Shaping a nanobody against an AIG2 family protein

A cysteine sits on a strand of the target, an AIG2 family protein from Methanohalobium, with a phenylalanine and several acidic residues for company. Our binder is a nanobody that faces this patch. All structures here are computed, and every effect on binding is a judgment drawn from a predicted interface, not a measurement.

The target sequence is: MYVFVYGTLKSGCVNSNLLNDADFISSASTIDKYTMLDFGIFPGVVEGNTSKIYGEVYDVDFNTLVSIDEFEGVWFCRDEVRLDNNIIAYMYFLVQIPDAFDNKYEIVESGNWQC

The starting nanobody is: EVQLLESGGGLVQAGDSLRLSCAASGRTFSLYSMGWFRQAPGKEREFVAAISSVGNTTYYADSVKGRFTISRDNAKNTVYLQMNSLKPEDTAIYYCAATKLLHRKHLRNPGSYAYWGQGTQVTVSS

In silico complex, binder last:
């Protein structure tokens, strides 16, 4: 199963250990455009037309996918996206802005979040 | 809490246009994604259109795409549905709804909406 990560799960970022048992495939970007929000300590992607999203693709087993789902919690859901390397992968979309961050985010115009 | 009140329904002929409005009161309107749903007699309530609270991304049912346009005016706490080229099969009660959710899977699903208006009747004669 392919998972595309754009935030704190990326190589060298604070939560990358969730992918320790996963196979890194490549860097990639989405074919379609979205809108990436930066909350300071993490990003979130919503539907929109700001940019492609840049990140990393991993091949994960079912147990790893369940762990990522639990980590992402109630604020994210996964959906399939097409990547520029012809892979269809799961990407995590922000489903709701947490109340603590209402009006406390910036748009990432590049679609490329750096931890 | 959010209270929603639809207006602008009525009887029109096929091919006519009609604009529905949904006035919101209560909590901050700009934090809510808004949807329009409709229910014809003997049918389940179906998705018509939605507009997200972030980025103002719009979504449409295939049956209305190209004919209907959803928009919002946050200064007036109002969402609109412009309905062009109306057909008899558009006859229904139209409902406005609100949610804090942002993703298209949720915005198309009536179960995702916490607040609902009372509805406004649209009747399209042939």

Positions run sequentially along each chain, without antibody numbering. Most initial contacts come from the binder's CDR3 loop, with help from CDR1 and CDR2. Mutations are always in the binder, and each candidate is built on and compared with the current lead, at first the starting design.

We begin in CDR3 with K to E at position 100 and L to G at position 101. The lysine lies against target Q96 and forms a salt bridge with D99, while the leucine grazes V95 and Q96. Should we expect worse binding? Yes, far worse, and no reliable pose emerges. Charge repulsion from D99 or a floppier loop could each be responsible.

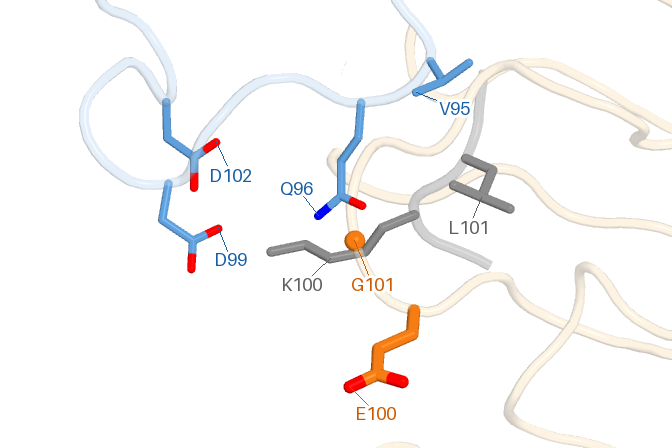
K to E at position 100 and L to G at position 101 beside target V95, Q96, D99 and D102, with old side chains gray, new ones orange and target residues blue. In every panel, a dashed line is a polar contact in that particular model; some don't hold up in repeat predictions, and the text doesn't count them.

Now take L to E at position 101 alone, replacing that light touch on target V95 and Q96. Is stronger binding predicted? No, it appears comparable, and the lead stays. The glutamate hydrogen-bonds to Q96, perhaps just making up for the lost leucine.

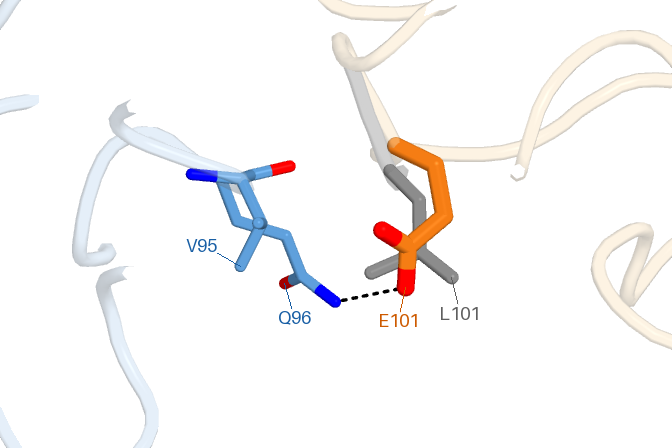
L to E at position 101, with target V95 and Q96.

In CDR2, Y to N at position 59 removes a ring that rests on target E47. Does the modelled binder attach better? No, about as before. The asparagine makes no lasting contact, but binder R104 now packs against E47, which may compensate.

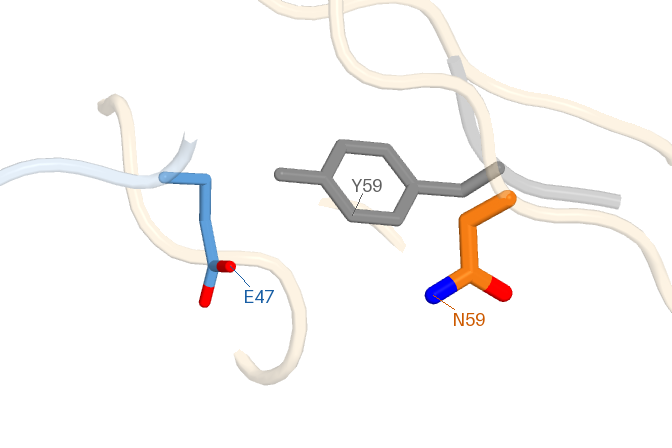
Y to N at position 59, with target E47.

Imagine T to D at position 57, in CDR2, with K to T at position 105, in CDR3. The threonine brushes target E47 and G48, and the lysine brushes R78. How would predicted affinity compare? It is far lower, with no trustworthy pose. Both mutations make the binder more negative, which plausibly suits this acidic site poorly.

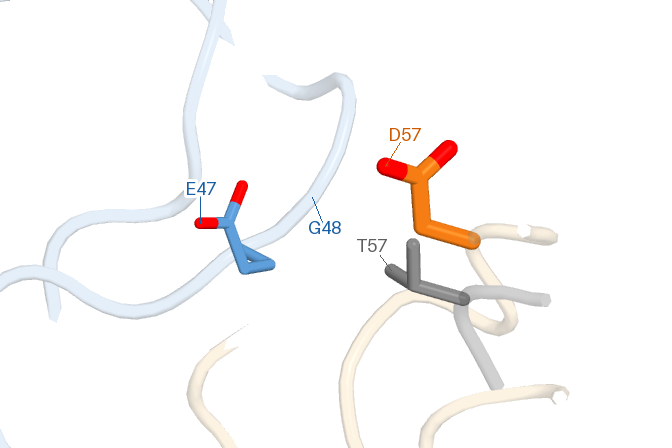
T to D at position 57, with target E47 and G48.

Would L to I at position 101, reshaping the side chain that skims target V95 and Q96, compromise the modelled hold? Unlikely; it probably stays the same. Isoleucine skims the same residues, and although binder L102 and H103 shed a little packing, the swap seems to matter little.

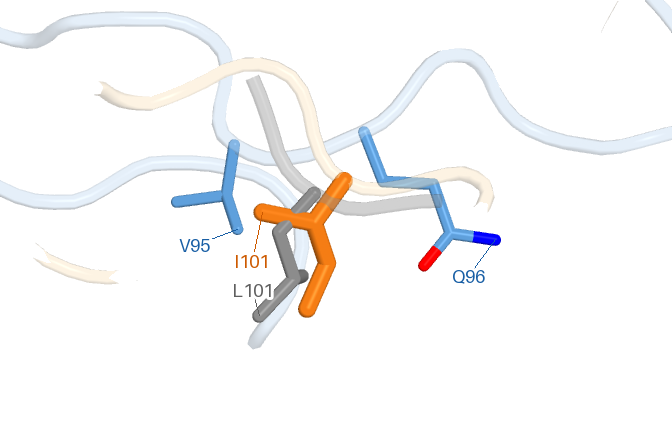
L to I at position 101, with target V95 and Q96.

Consider L to I at position 102 with H to Y at position 103. The leucine packs against target V46, V95 and Q96 and shares a backbone hydrogen bond with V95; the histidine meets C77, D79 and F93. What happens to predicted binding strength? It increases, and this candidate becomes the current lead. Isoleucine keeps those contacts and adds L94 and I97, while tyrosine lies against C77 and F93 and hydrogen-bonds to D79. Fuller hydrophobic packing and the new polar bond may both contribute.

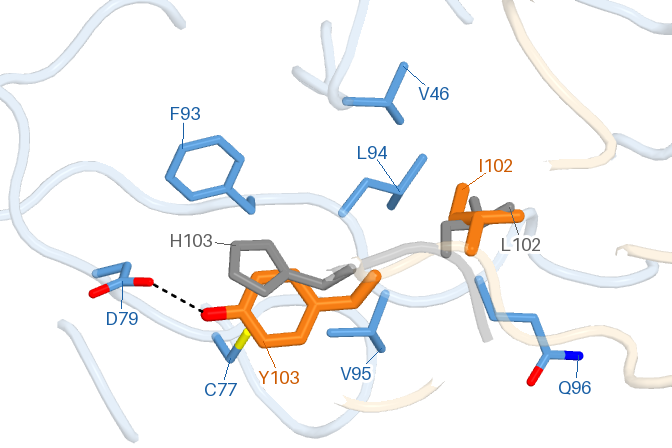
L to I at position 102 and H to Y at position 103, with target V46, C77, D79, F93 and L94 to Q96.

Next come L to V at position 31, in CDR1, and R to F at position 104. The leucine rests on target D102, and the arginine forms salt bridges with E47 and D79. Should this candidate be expected to bind worse? No, about the same, so the lead stands. Valine still meets D102 and phenylalanine packs against E47. The salt bridges are gone, suggesting that packing can stand in for them.

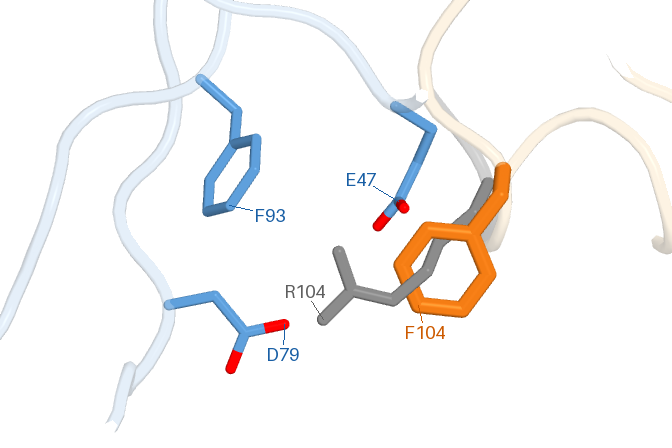
R to F at position 104, with target E47, D79 and F93.

Is L to R at position 101, where the leucine only grazes target V95 and Q96, predicted to bind more strongly? No, it appears far weaker, and no dependable pose is found. Such slight original contacts do not explain this, but positive charge is evidently no sure gain against an acidic target.

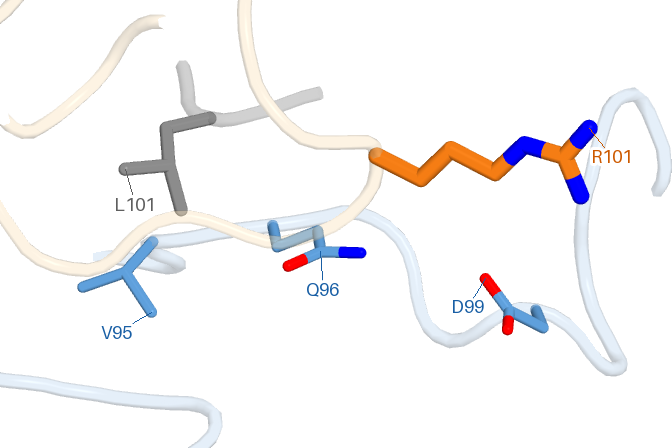
L to R at position 101, with target V95, Q96 and D99.

Try L to K at position 31 with Y to M at position 103. The leucine touches target D102; the tyrosine packs on C77 and F93 and bonds to D79. Does the binder attach better in the model? No, less well. The new lysine pairs with D102, but binder K100 loses its own bridge to that residue. Methionine covers C77, F93 and V95 without the hydrogen bond, and binder R104 also lets go of D79. These losses may outweigh the gains.

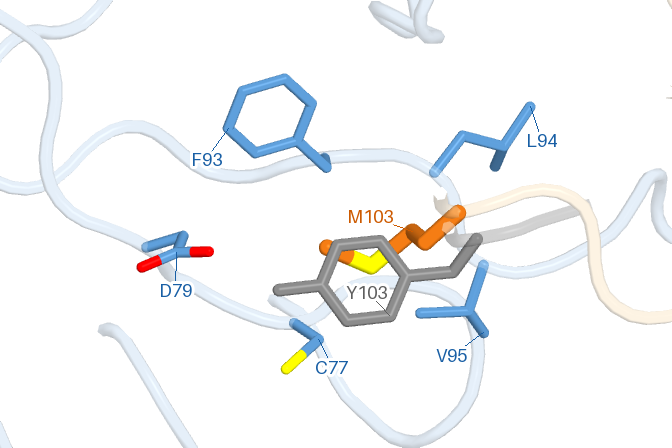
Y to M at position 103, with target C77, D79, F93, L94 and V95.

Picture a binder differing only by H to V at position 106, where the CDR3 histidine leans on target V95. How does its computed affinity compare? It is lower. Valine makes no steady contact, probably because it is too short to reach.

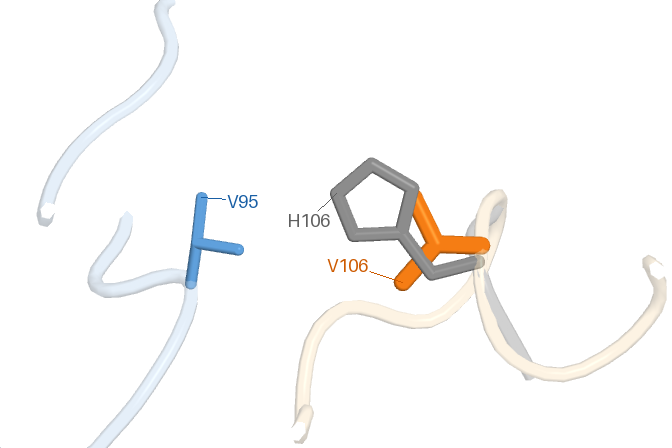
H to V at position 106, with target V95.

Another candidate pairs Y to W at position 103 with R to K at position 104. The tyrosine contacts target C77, F93 and D79, and the arginine bridges E47 and D79. Would this loosen the predicted hold? Yes, it likely would. Tryptophan packs on C77, D79 and V95 but gives up F93 and the hydrogen bond, while lysine bridges only E47. Losing both polar links to D79 is a possible cause.

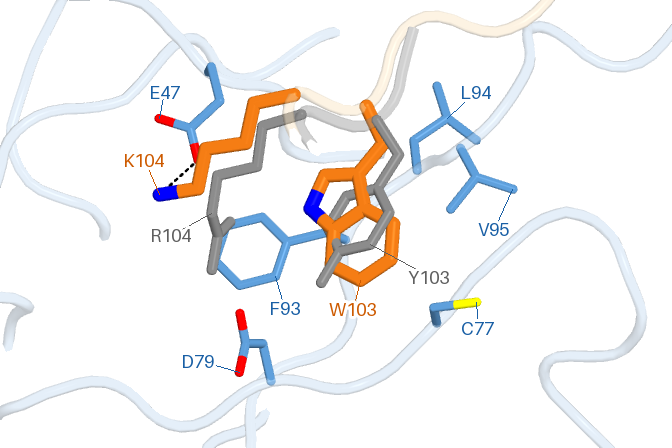
Y to W at position 103 and R to K at position 104, with target E47, C77, D79, F93, L94 and V95.

Take T to K at position 57 with L to N at position 101. In the current lead, the threonine hydrogen-bonds to the backbone of target E47, and the leucine brushes V95 and Q96. What is the impact on computed binding strength? It falls sharply, leaving no convincing pose. A long lysine may fit badly so near the target backbone, though the asparagine could equally be responsible.

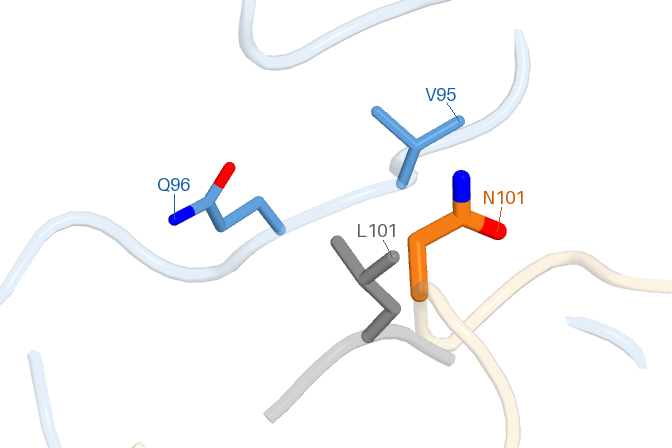
L to N at position 101, with target V95 and Q96.

Suppose we make L to Y at position 101 and I to Y at position 102. The leucine skims target V95 and Q96, while the isoleucine packs on V46 and L94 through I97. Is worse binding expected? Yes, worse than the lead. Y101 settles against V95 and Q96, and Y102 keeps all the isoleucine's contacts, though binder K100 slips off Q96. The contacts offer no clear explanation; adjacent rings may crowd the loop.

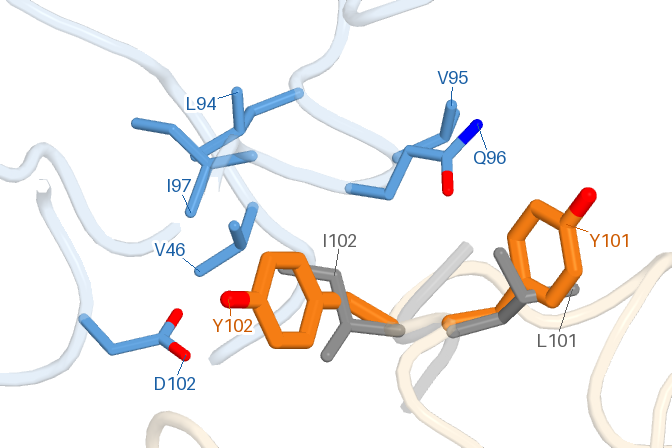
L to Y at position 101 and I to Y at position 102, with target V46, L94 to I97 and D102.

Back in CDR2, S to Q at position 52 replaces a serine with no stable target contact. Is this variant predicted to bind more strongly? Yes, it appears to, and it becomes the current lead. Glutamine hydrogen-bonds to the backbone of target E47, while binder V54 shifts from I97 to V46. The longer side chain probably spans a gap that serine cannot.

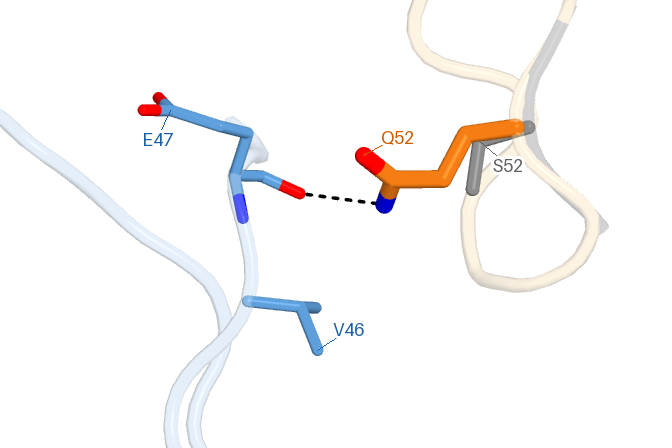
S to Q at position 52, with target V46 and E47.

Now combine T to V at position 57 with L to E at position 101. The threonine bonds to the backbone of target E47, and the leucine now packs on Q96. Does the modelled binder attach better? Yes, and both mutations are carried forward. Valine packs against E47 and glutamate against V95, while binder I102 and H106 lose their packing on V95. With Q52 also bonding to E47, the threonine's hydroxyl may be spare. The glutamate made little difference earlier, but neither mutation is tested alone on this background.

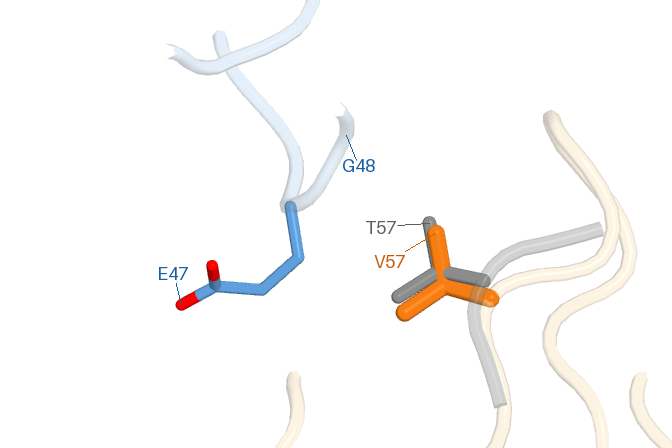
T to V at position 57, with target E47 and G48.

Imagine Y to K at position 59 with Y to H at position 103. The first tyrosine hardly meets target E47; the second packs on C77, F93 and V95 and bonds to D79. Where does predicted affinity land? Far lower. Lysine finds no steady partner, and histidine only brushes the patch that tyrosine filled. Since position 59 tolerated asparagine, the smaller ring at 103 is the likelier cause, though this is unproven.

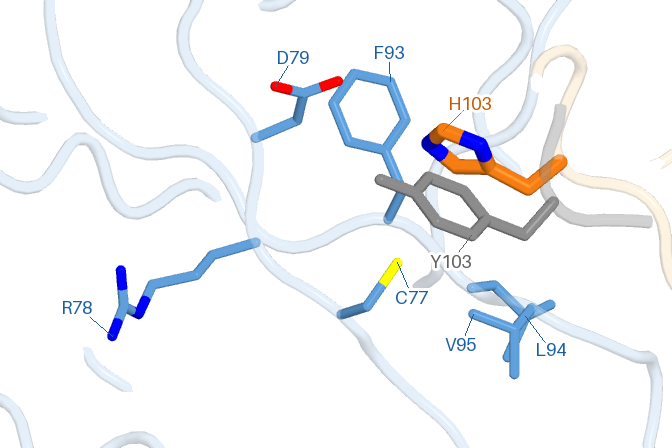
Y to H at position 103, with target C77, R78, D79, F93, L94 and V95.

Consider L to K at position 31, which rests on target D102, with I to L at position 102, which packs on V46 and L94. Would the modelled hold suffer? Yes, probably. Lysine touches D102 without a salt bridge, and binder K100 again loses its bridge there. Leucine keeps V46 and the backbone bond to V95 but trades L94 for Q96 and I97. Either disturbance could account for the decline.

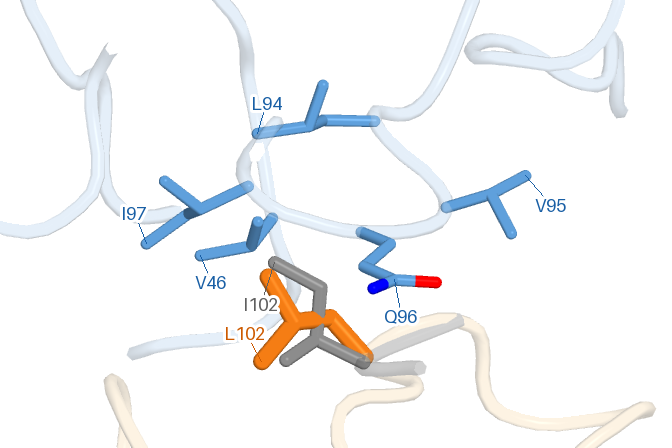
I to L at position 102, with target V46 and L94 to I97.

Take L to V at position 31, beside target D102, with Y to E at position 103, whose ring covers C77, F93 and V95 and bonds to D79. What becomes of predicted binding strength? It drops steeply. Valine keeps its contact, but glutamate retains only V95, and binder R104 loses its bridge to D79. Valine at 31 appeared in an earlier neutral pair, so suspicion falls on stripping the ring and placing an acid near D79.

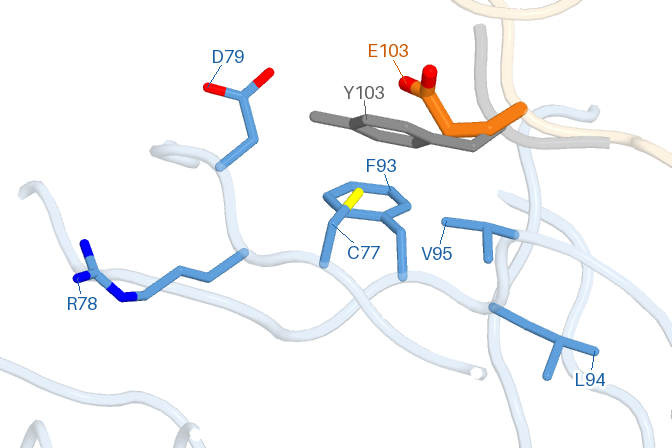
Y to E at position 103, with target C77, R78, D79, F93, L94 and V95.

The best design overall carries Q52, V57, E101, I102 and Y103. It is predicted to bind far better than the start, with a confidently modelled interface.

Its sequence is: EVQLLESGGGLVQAGDSLRLSCAASGRTFSLYSMGWFRQAPGKEREFVAAIQSVGNVTYYADSVKGRFTISRDNAKNTVYLQMNSLKPEDTAIYYCAATKEIYRKHLRNPGSYAYWGQGTQVTVSS

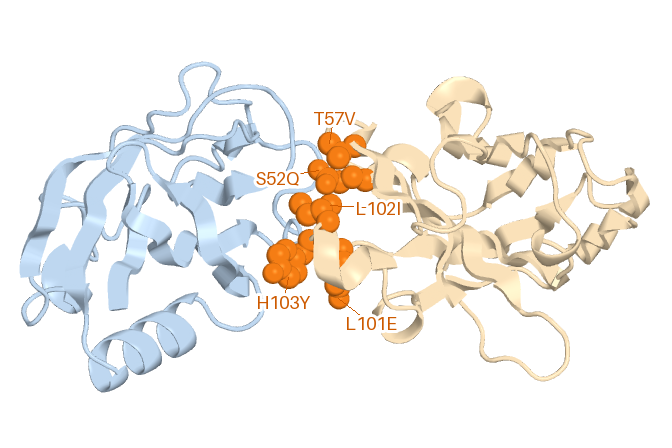
The final complex, with the target pale blue, the binder pale orange and side chains that differ from the start as orange spheres.

What does this target want? The predictions favor a CDR3 with isoleucine at 102, packed against target V46 and L94 and backbone-bonded to V95, and tyrosine at 103, covering C77, F93 and V95 while bonding to D79. Every candidate replacing either fares worse, though always with a second mutation aboard. Around this core, binder K100 pairs with target D99 and D102, R104 with E47 and D79, and K105 with D79, although 104 also seems to accept phenylalanine. In CDR2, the predictions favor glutamine at 52 to reach the backbone of target E47, with a compact valine at 57 alongside.

They disfavor arginine at binder position 101, where leucine, isoleucine and glutamate are tolerated, and valine in place of H106. Evidence from paired mutations also cautions against acids at 100 or 103, charged residues at 57 and lysine at 31.